Redesigning a minibinder against a Massilia DUF6973 protein

The target was a DUF6973 domain-containing protein from Massilia.

Target sequence: MPIQSALALFNQLTEQERAYLRSHPHHVPVIMRAREFAQSEARRLFSISGHNDHSDAFRHCLWSAQLARDIGITKARLYTTAHESSLRNPPKERAMDLHNNSIGLNIGASKQTNEALSRRCMAALKTGQLKTLQVK

Starting binder sequence: MKRIRRDGDTLTFEDDDYSLRFDRRTGDLTFTSKEDGTATRYTADPEVLRILGDDDMFTFLPEDADDENVDAALDAFLRYAAYLLLR

Computed backbone of the complex, before any changes:
Amino acid sequence: MPIQSALALFNQLTEQERAYLRSHPHHVPVIMRAREFAQSEARRLFSISGHNDHSDAFRHCLWSAQLARDIGITKARLYTTAHESSLRNPPKERAMDLHNNSIGLNIGASKQTNEALSRRCMAALKTGQLKTLQVK
Amino acid sequence: MKRIRRDGDTLTFEDDDYSLRFDRRTGDLTFTSKEDGTATRYTADPEVLRILGDDDMFTFLPEDADDENVDAALDAFLRYAAYLLLR
């Protein structure tokens, strides 16, 4: 890994993310594990992860679902909204991400296994509940 | 209420909902949730320990941490957390 200042990495988090983590630092492992599983599932279920808008919509849904299950929907909404709060985020992309997070938060309220949450987020994508970028 | 305890190279943050323990000699970082009793431990490899030491992270934490500067001390701890979240 290239050597980066720990301060520089900390400043890449949004201010709202830093504020949340000051109050809930014990949620770091939960947030990290949810991100890792969502990324792994996106790679498994899509050919290219990260730049495919369907893969990104699924990943936001599944990340948010795990958080809602594991830290409760109110705190999960706070953190996922904090994550999307960068002013550099174009408004349409932010609105898309917030929508997909919201769908995931509702899915996660039912306290199901990671595999069940993944299936429900995929179903949400396939039935048009998630927002994706449109290529004309 | 957040409290800080220092015992040699170990810094502990305590609150009603969690306990965080960091050992600056080993790079061991333990997050304990009192909400469900789970604990997660991370051990930094030597390169991570060098990055954290070179950034002077521990100048603000181990020597200066007390109850009056809990948020500043926690921010330094959260630089480690940011490394975990952004790697």

All structures here were computed rather than measured, so every effect on binding is a prediction.

Step 1. With Glu47Thr + Arg50Met + Ala82Gly + Arg87Pro in the binder, its predicted hold on the target loosened greatly. No reliable complex emerged, and the starting design remained the baseline. Ala82, in the binder's third helix, had rested against target Phe10 and Leu13, while Glu47, in its first helix, had touched target Ile3. Glycine removes a side chain and tends to destabilize helices, making it one plausible culprit.

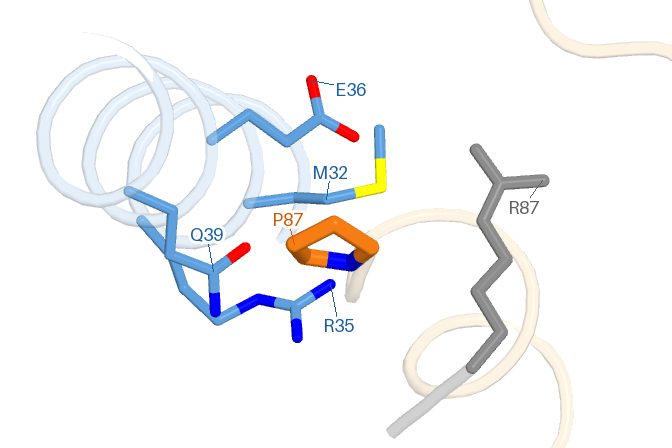
Arg87Pro is overlaid on the baseline pose near target Met32 and Arg35, with the old side chain gray, the new one orange and target residues blue. Here and below, any dashes link polar atoms that lie close in one sampled model; a bond that most other predictions lack is treated as absent in the text.

Step 2. Leu20Glu + Arg50Met + Ala82Leu + Leu85Ile strongly disfavored predicted binding, again leaving no trustworthy pose. Leu85, in the binder's third helix, had lain against target Val28, Ile31 and Met32. Binder Leu20, on the third strand, had only grazed target Pro25. A charge there may have disturbed the binder's own packing, but the four effects could not be separated.

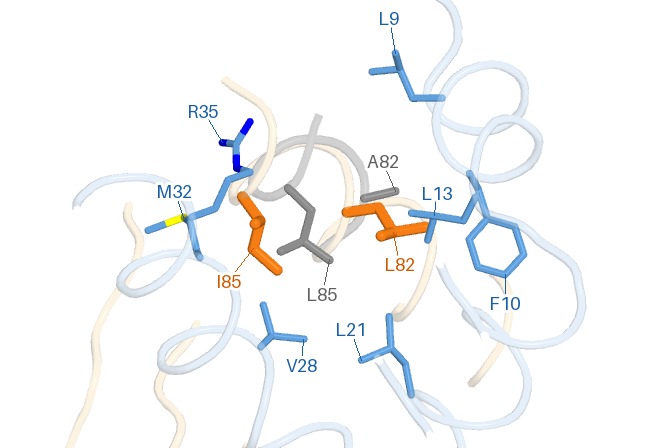
Leu85Ile and Ala82Leu are overlaid on the baseline pose beside target Phe10, Leu13, Val28 and Met32.

Step 3. Tyr18Thr + Phe31Met + Asp75Glu + Leu85Met seemed to diminish modeled affinity sharply, and the complex could not be placed reliably. The binder's sheet lost the rings of Tyr18 and Phe31, which had both covered target Pro25 and His26. Binder Asp75, on the third helix, had formed a salt bridge with target Arg22. Aromatic rings pack well on proline, so removing both may have been costly.

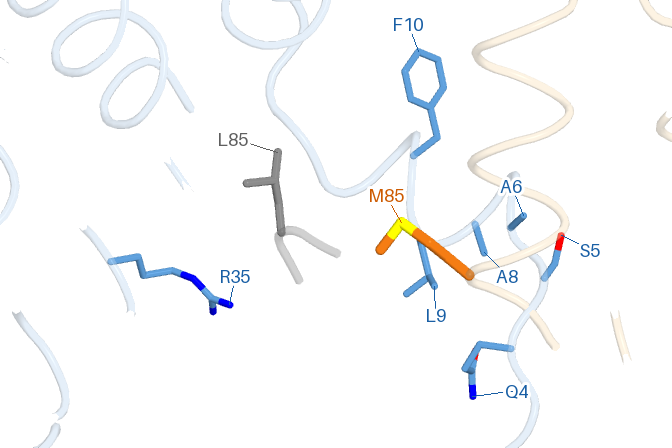
Leu85Met is overlaid on the baseline pose, with target Ala6, Leu9, Phe10 and Arg35 drawn.

Step 4. Once Lys2Leu + Tyr18Phe + Ala82Arg + Leu86His was present, the predicted grip became far weaker, with no dependable pose. Binder Lys2, in a loop, had hydrogen-bonded to the backbone of target Arg22, which a leucine side chain cannot do. Binder Ala82 and Leu86 had both touched target Leu13, and arginine and histidine probably suited that nonpolar surface poorly.

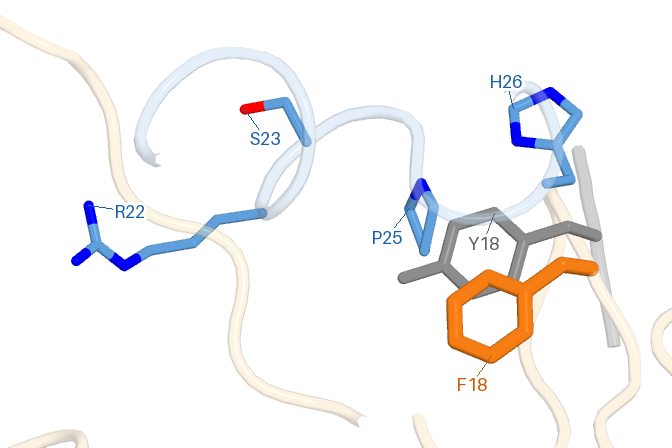
Tyr18Phe is overlaid on the baseline pose near target Pro25 and His26.

Step 5. Leu20Met + Leu74Lys + Asp75Leu + Ala82Met heavily disfavored binding in the prediction. The binder shifted, and its Met82 reached target Leu9 and Met32 as well as Phe10 and Leu13. However, binder Leu75 could not keep the salt bridge to target Arg22, and Lys74 brought a positive charge beside that arginine. Together with binder Phe31 leaving target Val28 and Pro29, this may have outweighed the added packing.

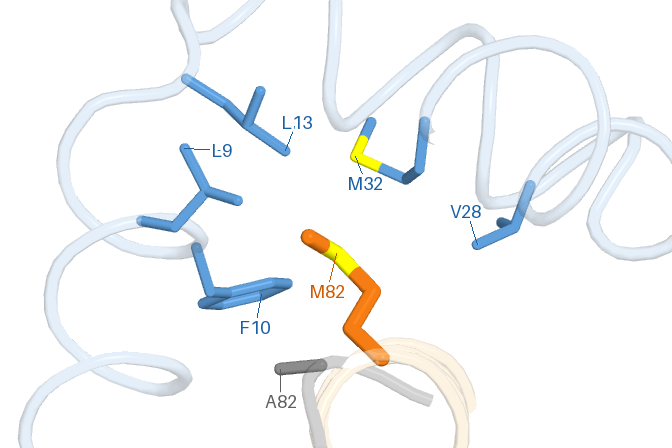
Ala82Met is shown among target Leu9, Phe10, Leu13 and Met32, with the old binder overlaid on the new pose.

Step 6. Tyr18Trp + Tyr42Phe + Leu78Ile + Ala82Leu appeared to enhance predicted affinity, and this design became the baseline. In a shifted pose, binder Trp18 still covered target Pro25 and His26 and added a hydrogen bond to the Ser23 backbone. On the third helix, Ile78 kept target Phe10, Leu21 and Arg22 and gained Val28, while Leu82 lay against target Ala6, Leu9, Phe10 and Met32. On the fifth strand, Phe42 kept target Pro29 but lost Met32. Better filling of the nonpolar surface was a likely benefit, although Ala82Leu had not been sufficient in step 2.

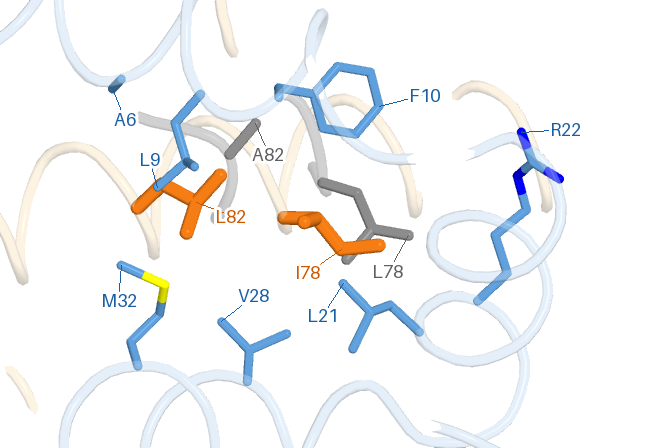
Leu78Ile and Ala82Leu are shown against target Leu9, Phe10, Leu21, Val28 and Met32.

Step 7. With Ser33Lys + Phe42Tyr + Leu85Ile + Leu86Trp, the computed hold stayed about the same, and the baseline was kept. Binder Ile85 preserved leucine's contacts, Trp86 added target Leu9 and Met32, and Tyr42 traded packing on target Pro29 for a hydrogen bond to Arg33. As the pose moved, binder Trp18 left target Pro25 and His26 and binder Phe13 took its place. Gains and losses apparently balanced.

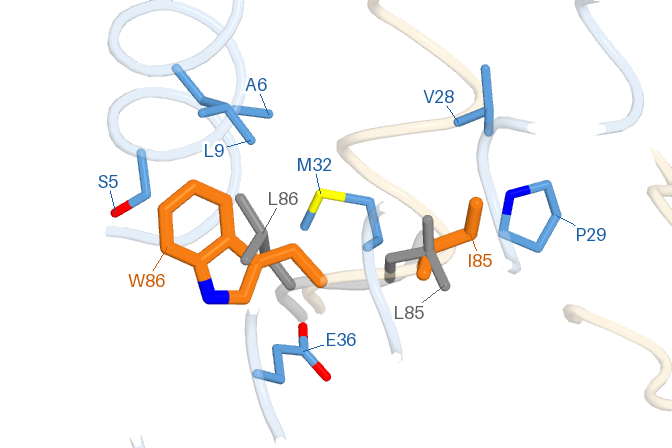
Leu86Trp and Leu85Ile are shown near target Ala6, Leu9, Val28, Pro29 and Met32.

Step 8. Phe31Asn + Asp75Asn + Leu82Val + Leu85Phe worked strongly against predicted binding. Binder Asn31 lost target Pro25 and Pro29, and uncharged Asn75 gave up the salt bridge to target Arg22. The shorter Val82 no longer reached target Phe10, while Phe85 kept only target Pro29. The pose shifted too, so the damage was probably spread across both sheet and helix.

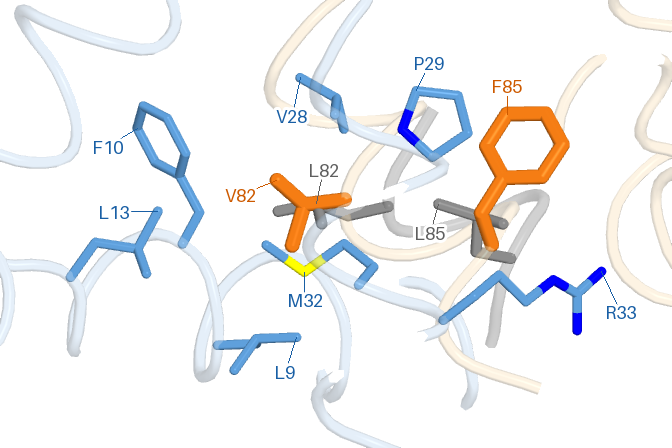
Leu82Val and Leu85Phe are shown near target Leu9, Phe10, Pro29 and Met32.

Step 9. Ser33Asn + Ile51Gln + Leu61Ala + Tyr83Gln seemed to raise modeled affinity, and all four mutations entered the baseline. Asn33, on the binder's fourth strand, settled against target His26, which serine had only brushed. Gln83, on the third helix, touched target Ala6 instead of Pro2 and Ile3. Binder Gln51 also let go of target Ile3, and loop position 61 had no lasting contact before or after. These modest changes did not clearly explain the gain.

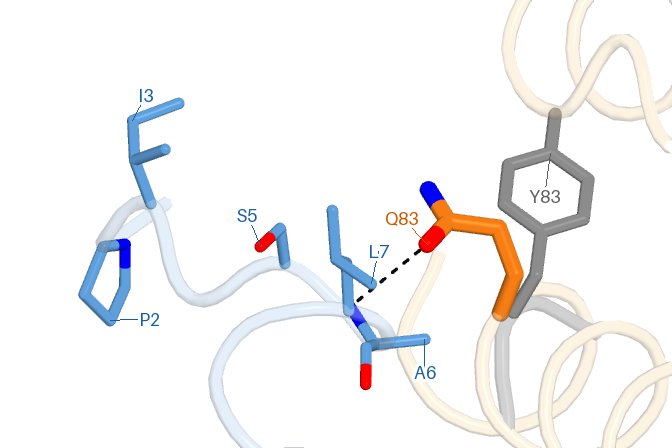
Tyr83Gln is shown beside target Pro2, Ile3 and Ala6.

Step 10. When Leu74Phe + Asp75Glu + Ile78Leu + Leu86Ala was introduced, the predicted hold slackened greatly. Binder Phe74 added target Pro25, and Ala86 exchanged target Ala6 for Leu9. Binder Glu75 kept the salt bridge to target Arg22 but lost Phe10, while Leu78 lost both Phe10 and Val28. Keeping the charge pair was not enough, perhaps because the neighboring packing also mattered.

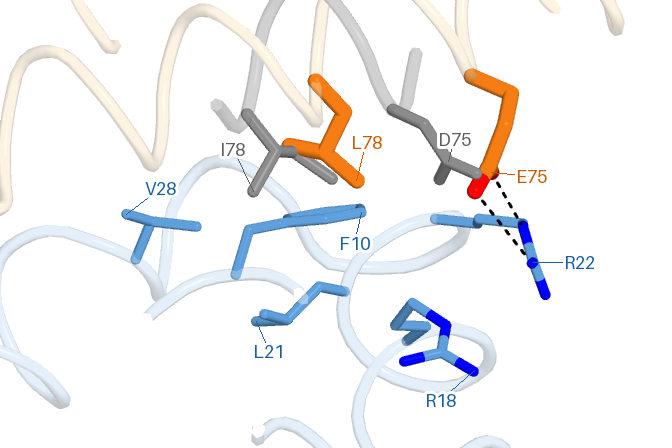
Ile78Leu and Asp75Glu are shown with target Phe10, Leu21, Arg22 and Val28.

Step 11. Asp17Glu + Phe31Leu + Ile78Val + Leu86Ala had a roughly neutral influence on computed binding and was not carried forward. Binder Val78, branched near the backbone like isoleucine, retained target Phe10, Leu21 and Val28, and Leu31 retained target Pro25 and Pro29. Glu17, in a binder loop, gained a salt bridge to target Lys75, possibly offsetting small losses. Binder Ala86 made no lasting contact, suggesting that it was not the main problem in step 10.

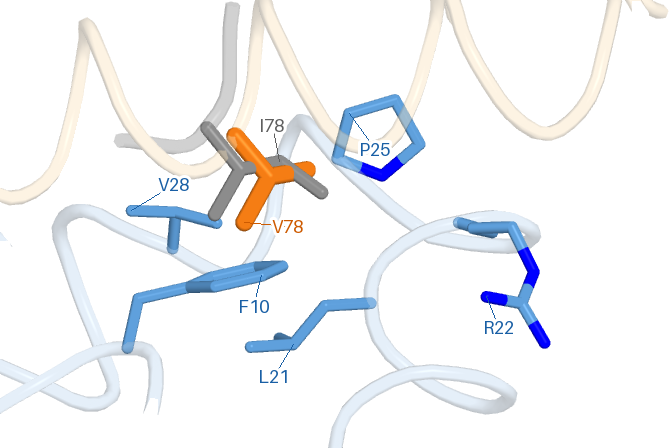
Ile78Val is shown against target Phe10, Leu21 and Val28.

Step 12. Leu74Glu + Ile78Asn + Ala81Ile + Arg87Gln appeared to cut predicted affinity severely, and no credible pose remained. Binder Ile78 had sat among target Phe10, Leu21 and Val28, where an asparagine amide would find few hydrogen-bond partners. Binder Glu74 might have paired with target Arg22, which Leu74 had touched, but any such benefit failed to rescue the set.

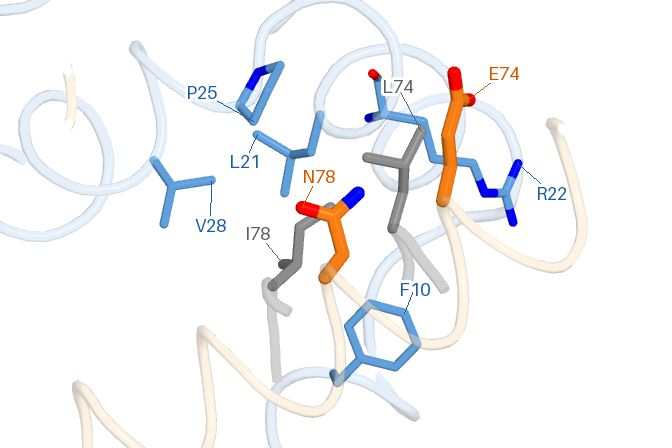
Ile78Asn and Leu74Glu are overlaid on the baseline pose near target Phe10, Leu21, Arg22 and Val28.

Step 13. With Trp18Phe + Thr32Val + Thr40Glu + Tyr80Ile, the modeled hold loosened, though less drastically. Binder Phe18 still covered target Pro25 and His26 but, lacking tryptophan's ring NH, lost the hydrogen bond to the Ser23 backbone. Binder Glu40 gained a salt bridge to target Arg33, while positions 32 and 80 stayed marginal to the interface. The lost hydrogen bond may have contributed, as may binder Ile78 slipping off target Val28.

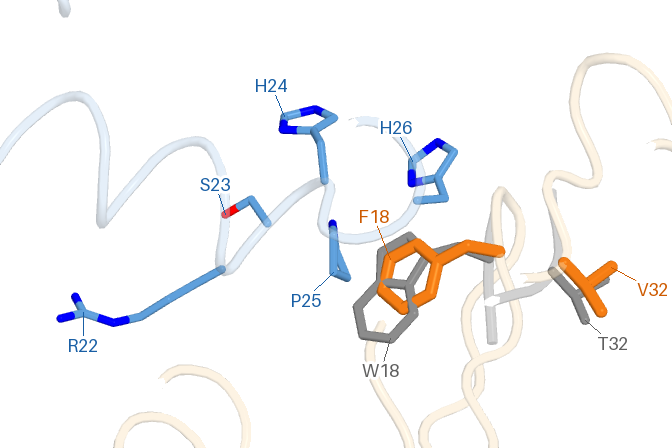
Trp18Phe and Thr32Val are shown near target Ser23, Pro25 and His26.

Step 14. Ile78Leu + Arg79Lys + Leu82Ala + Gln83Tyr, all in the third helix, strongly disfavored predicted binding. Binder Leu78 lost target Arg22 and Val28, and Ala82 was too short to keep target Phe10 and Met32. Binder Lys79 and Tyr83 picked up contacts near the target's N-terminus. Those peripheral gains apparently could not replace the central packing supplied by the mutations of step 6.

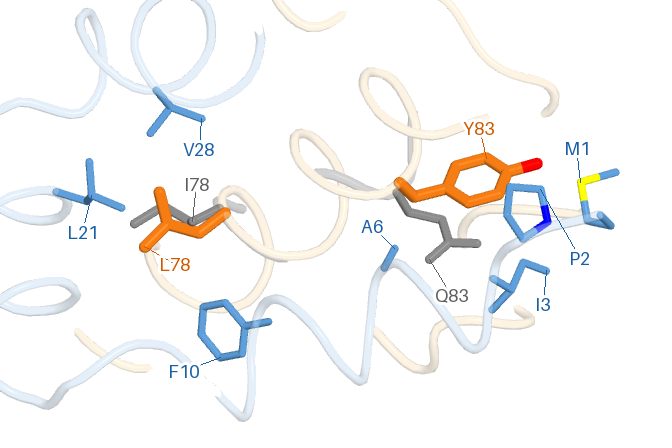
Ile78Leu and Gln83Tyr are shown with target Pro2, Ile3, Ala6, Phe10 and Leu21.

Step 15. Asp17Thr + Trp18Arg + Leu20Tyr + Leu85Ile seemed to lower computed affinity steeply. Binder Arg18 and Tyr20 both hydrogen-bonded to the backbone of target Arg22, but position 18 no longer covered target Pro25 and His26, although Tyr20 reached the proline. Binder Ile85 moved from target Met32 to Val28 and Pro29. Since Leu85Ile had been tolerated in step 7, the sheet mutations were likelier causes.

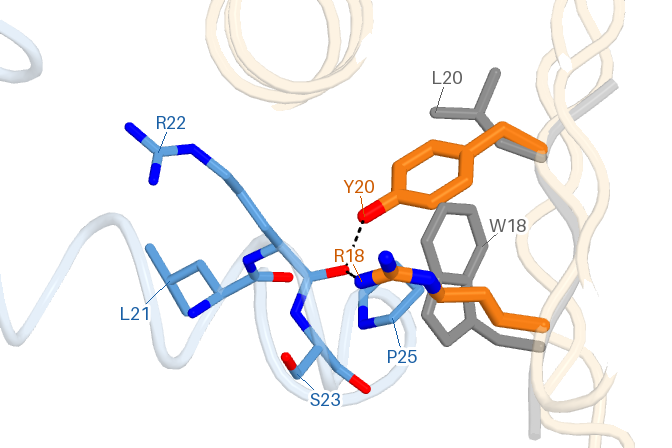
Trp18Arg and Leu20Tyr are shown near target Arg22, Ser23 and Pro25, with the old binder overlaid on the new pose.

Step 16. Once Trp18Glu + Ile78Gln + Leu82Tyr + Leu86Met was in place, the predicted grip weakened dramatically and the pose became unreliable. The binder lost its ring over target Pro25 and His26, and polar groups replaced the purely nonpolar side chains that had met target Phe10 from positions 78 and 82. Both regions were probably compromised at once.

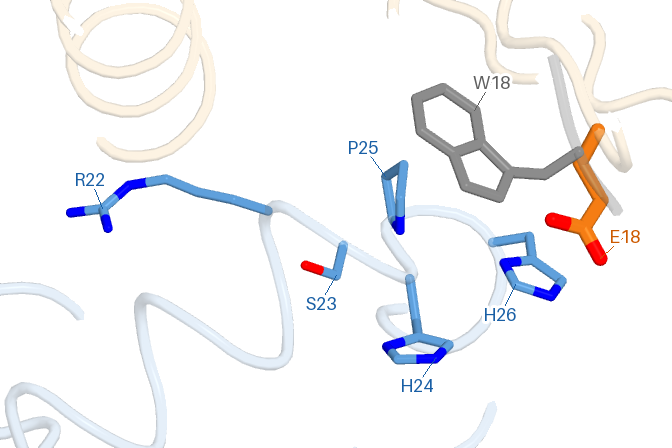
Trp18Glu is overlaid on the baseline pose beside target Ser23, Pro25 and His26.

Step 17. Leu29Val + Phe31Ile + Asp66Ser + Gln83Tyr made little difference to predicted binding, so the baseline stood. Binder positions 29 and 66 stayed clear of the target, Ile31 kept only target His26, and Tyr83 returned to target Pro2 and Ile3. New contacts, including binder Leu52 with target Leu7, may have compensated. The result cautioned against crediting step 9 to Gln83 alone.

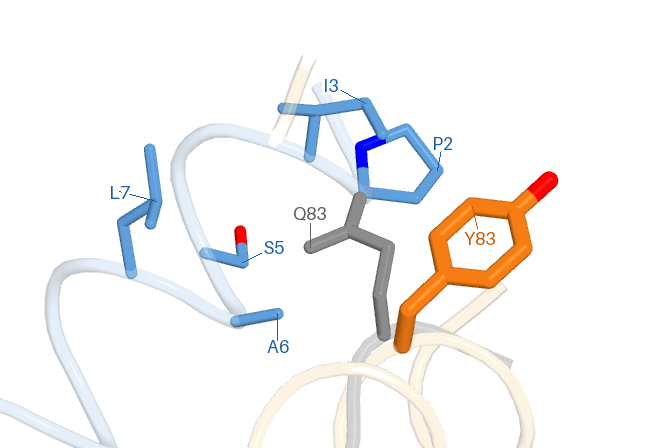
Gln83Tyr is shown beside target Pro2, Ile3 and Ala6.

Step 18. Asp17Met + Phe31Tyr + Leu82Met + Gln83Asn appeared to reduce modeled affinity greatly. Binder Tyr31 lost target Pro29, Met17 made no lasting contact, and Asn83 stayed on target Ala6. Binder Met82 spread over target Ala6, Leu9, Phe10, Leu13 and Met32. The contacts did not explain so large a drop; as in step 5, broader packing by methionine did not ensure a better design.

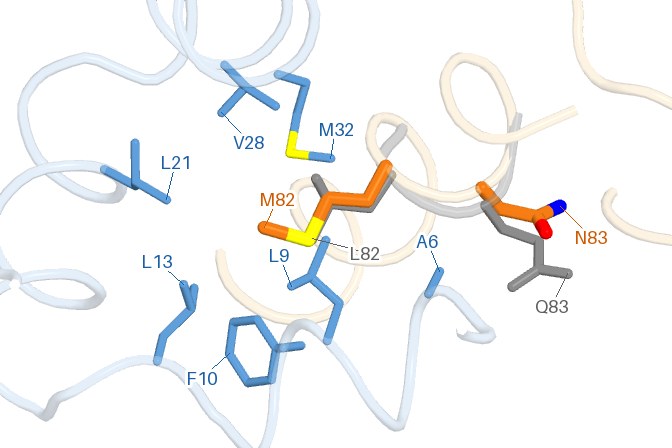
Leu82Met and Gln83Asn are shown near target Ala6, Leu9, Phe10, Leu13 and Met32.

The best design was that of step 9, carrying Tyr18Trp + Ser33Asn + Tyr42Phe + Ile51Gln + Leu61Ala + Leu78Ile + Ala82Leu + Tyr83Gln. It was predicted to bind far better than the start, with a confidently modeled interface.

Final binder sequence: MKRIRRDGDTLTFEDDDWSLRFDRRTGDLTFTNKEDGTATRFTADPEVLRQLGDDDMFTFAPEDADDENVDAALDAFIRYALQLLLR

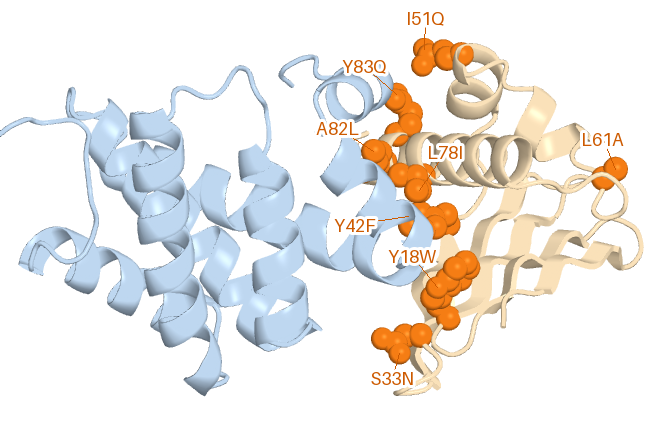
The final complex is shown with the target pale blue, the binder pale orange and the side chains that differ from the start as orange spheres.

Mutations always came in groups, so preferences at single positions were inferred. The predictions favored a binder helix that covered the target's nonpolar surface at Phe10, Leu21, Val28 and Met32, using isoleucine or valine at binder position 78 and leucine at 82. Beside these, they favored binder Asp75 paired with target Arg22 and Leu74 packed against it; every set that altered either fared much worse.

On the binder's sheet, the predictions favored Trp18, which both covered target Pro25 and His26 and hydrogen-bonded to the Ser23 backbone. Position 31 suited phenylalanine, with leucine or isoleucine tolerated, and Asn33 and Thr40 completed the contact with target His26 and Pro29. Toward the helix end, binder positions 83, 85 and 86 accepted some variation.

The predictions argued against polar side chains at binder positions 31, 78 and 82, against shrinking Leu82 or replacing Trp18, and against trading central packing for extra contacts at the rim.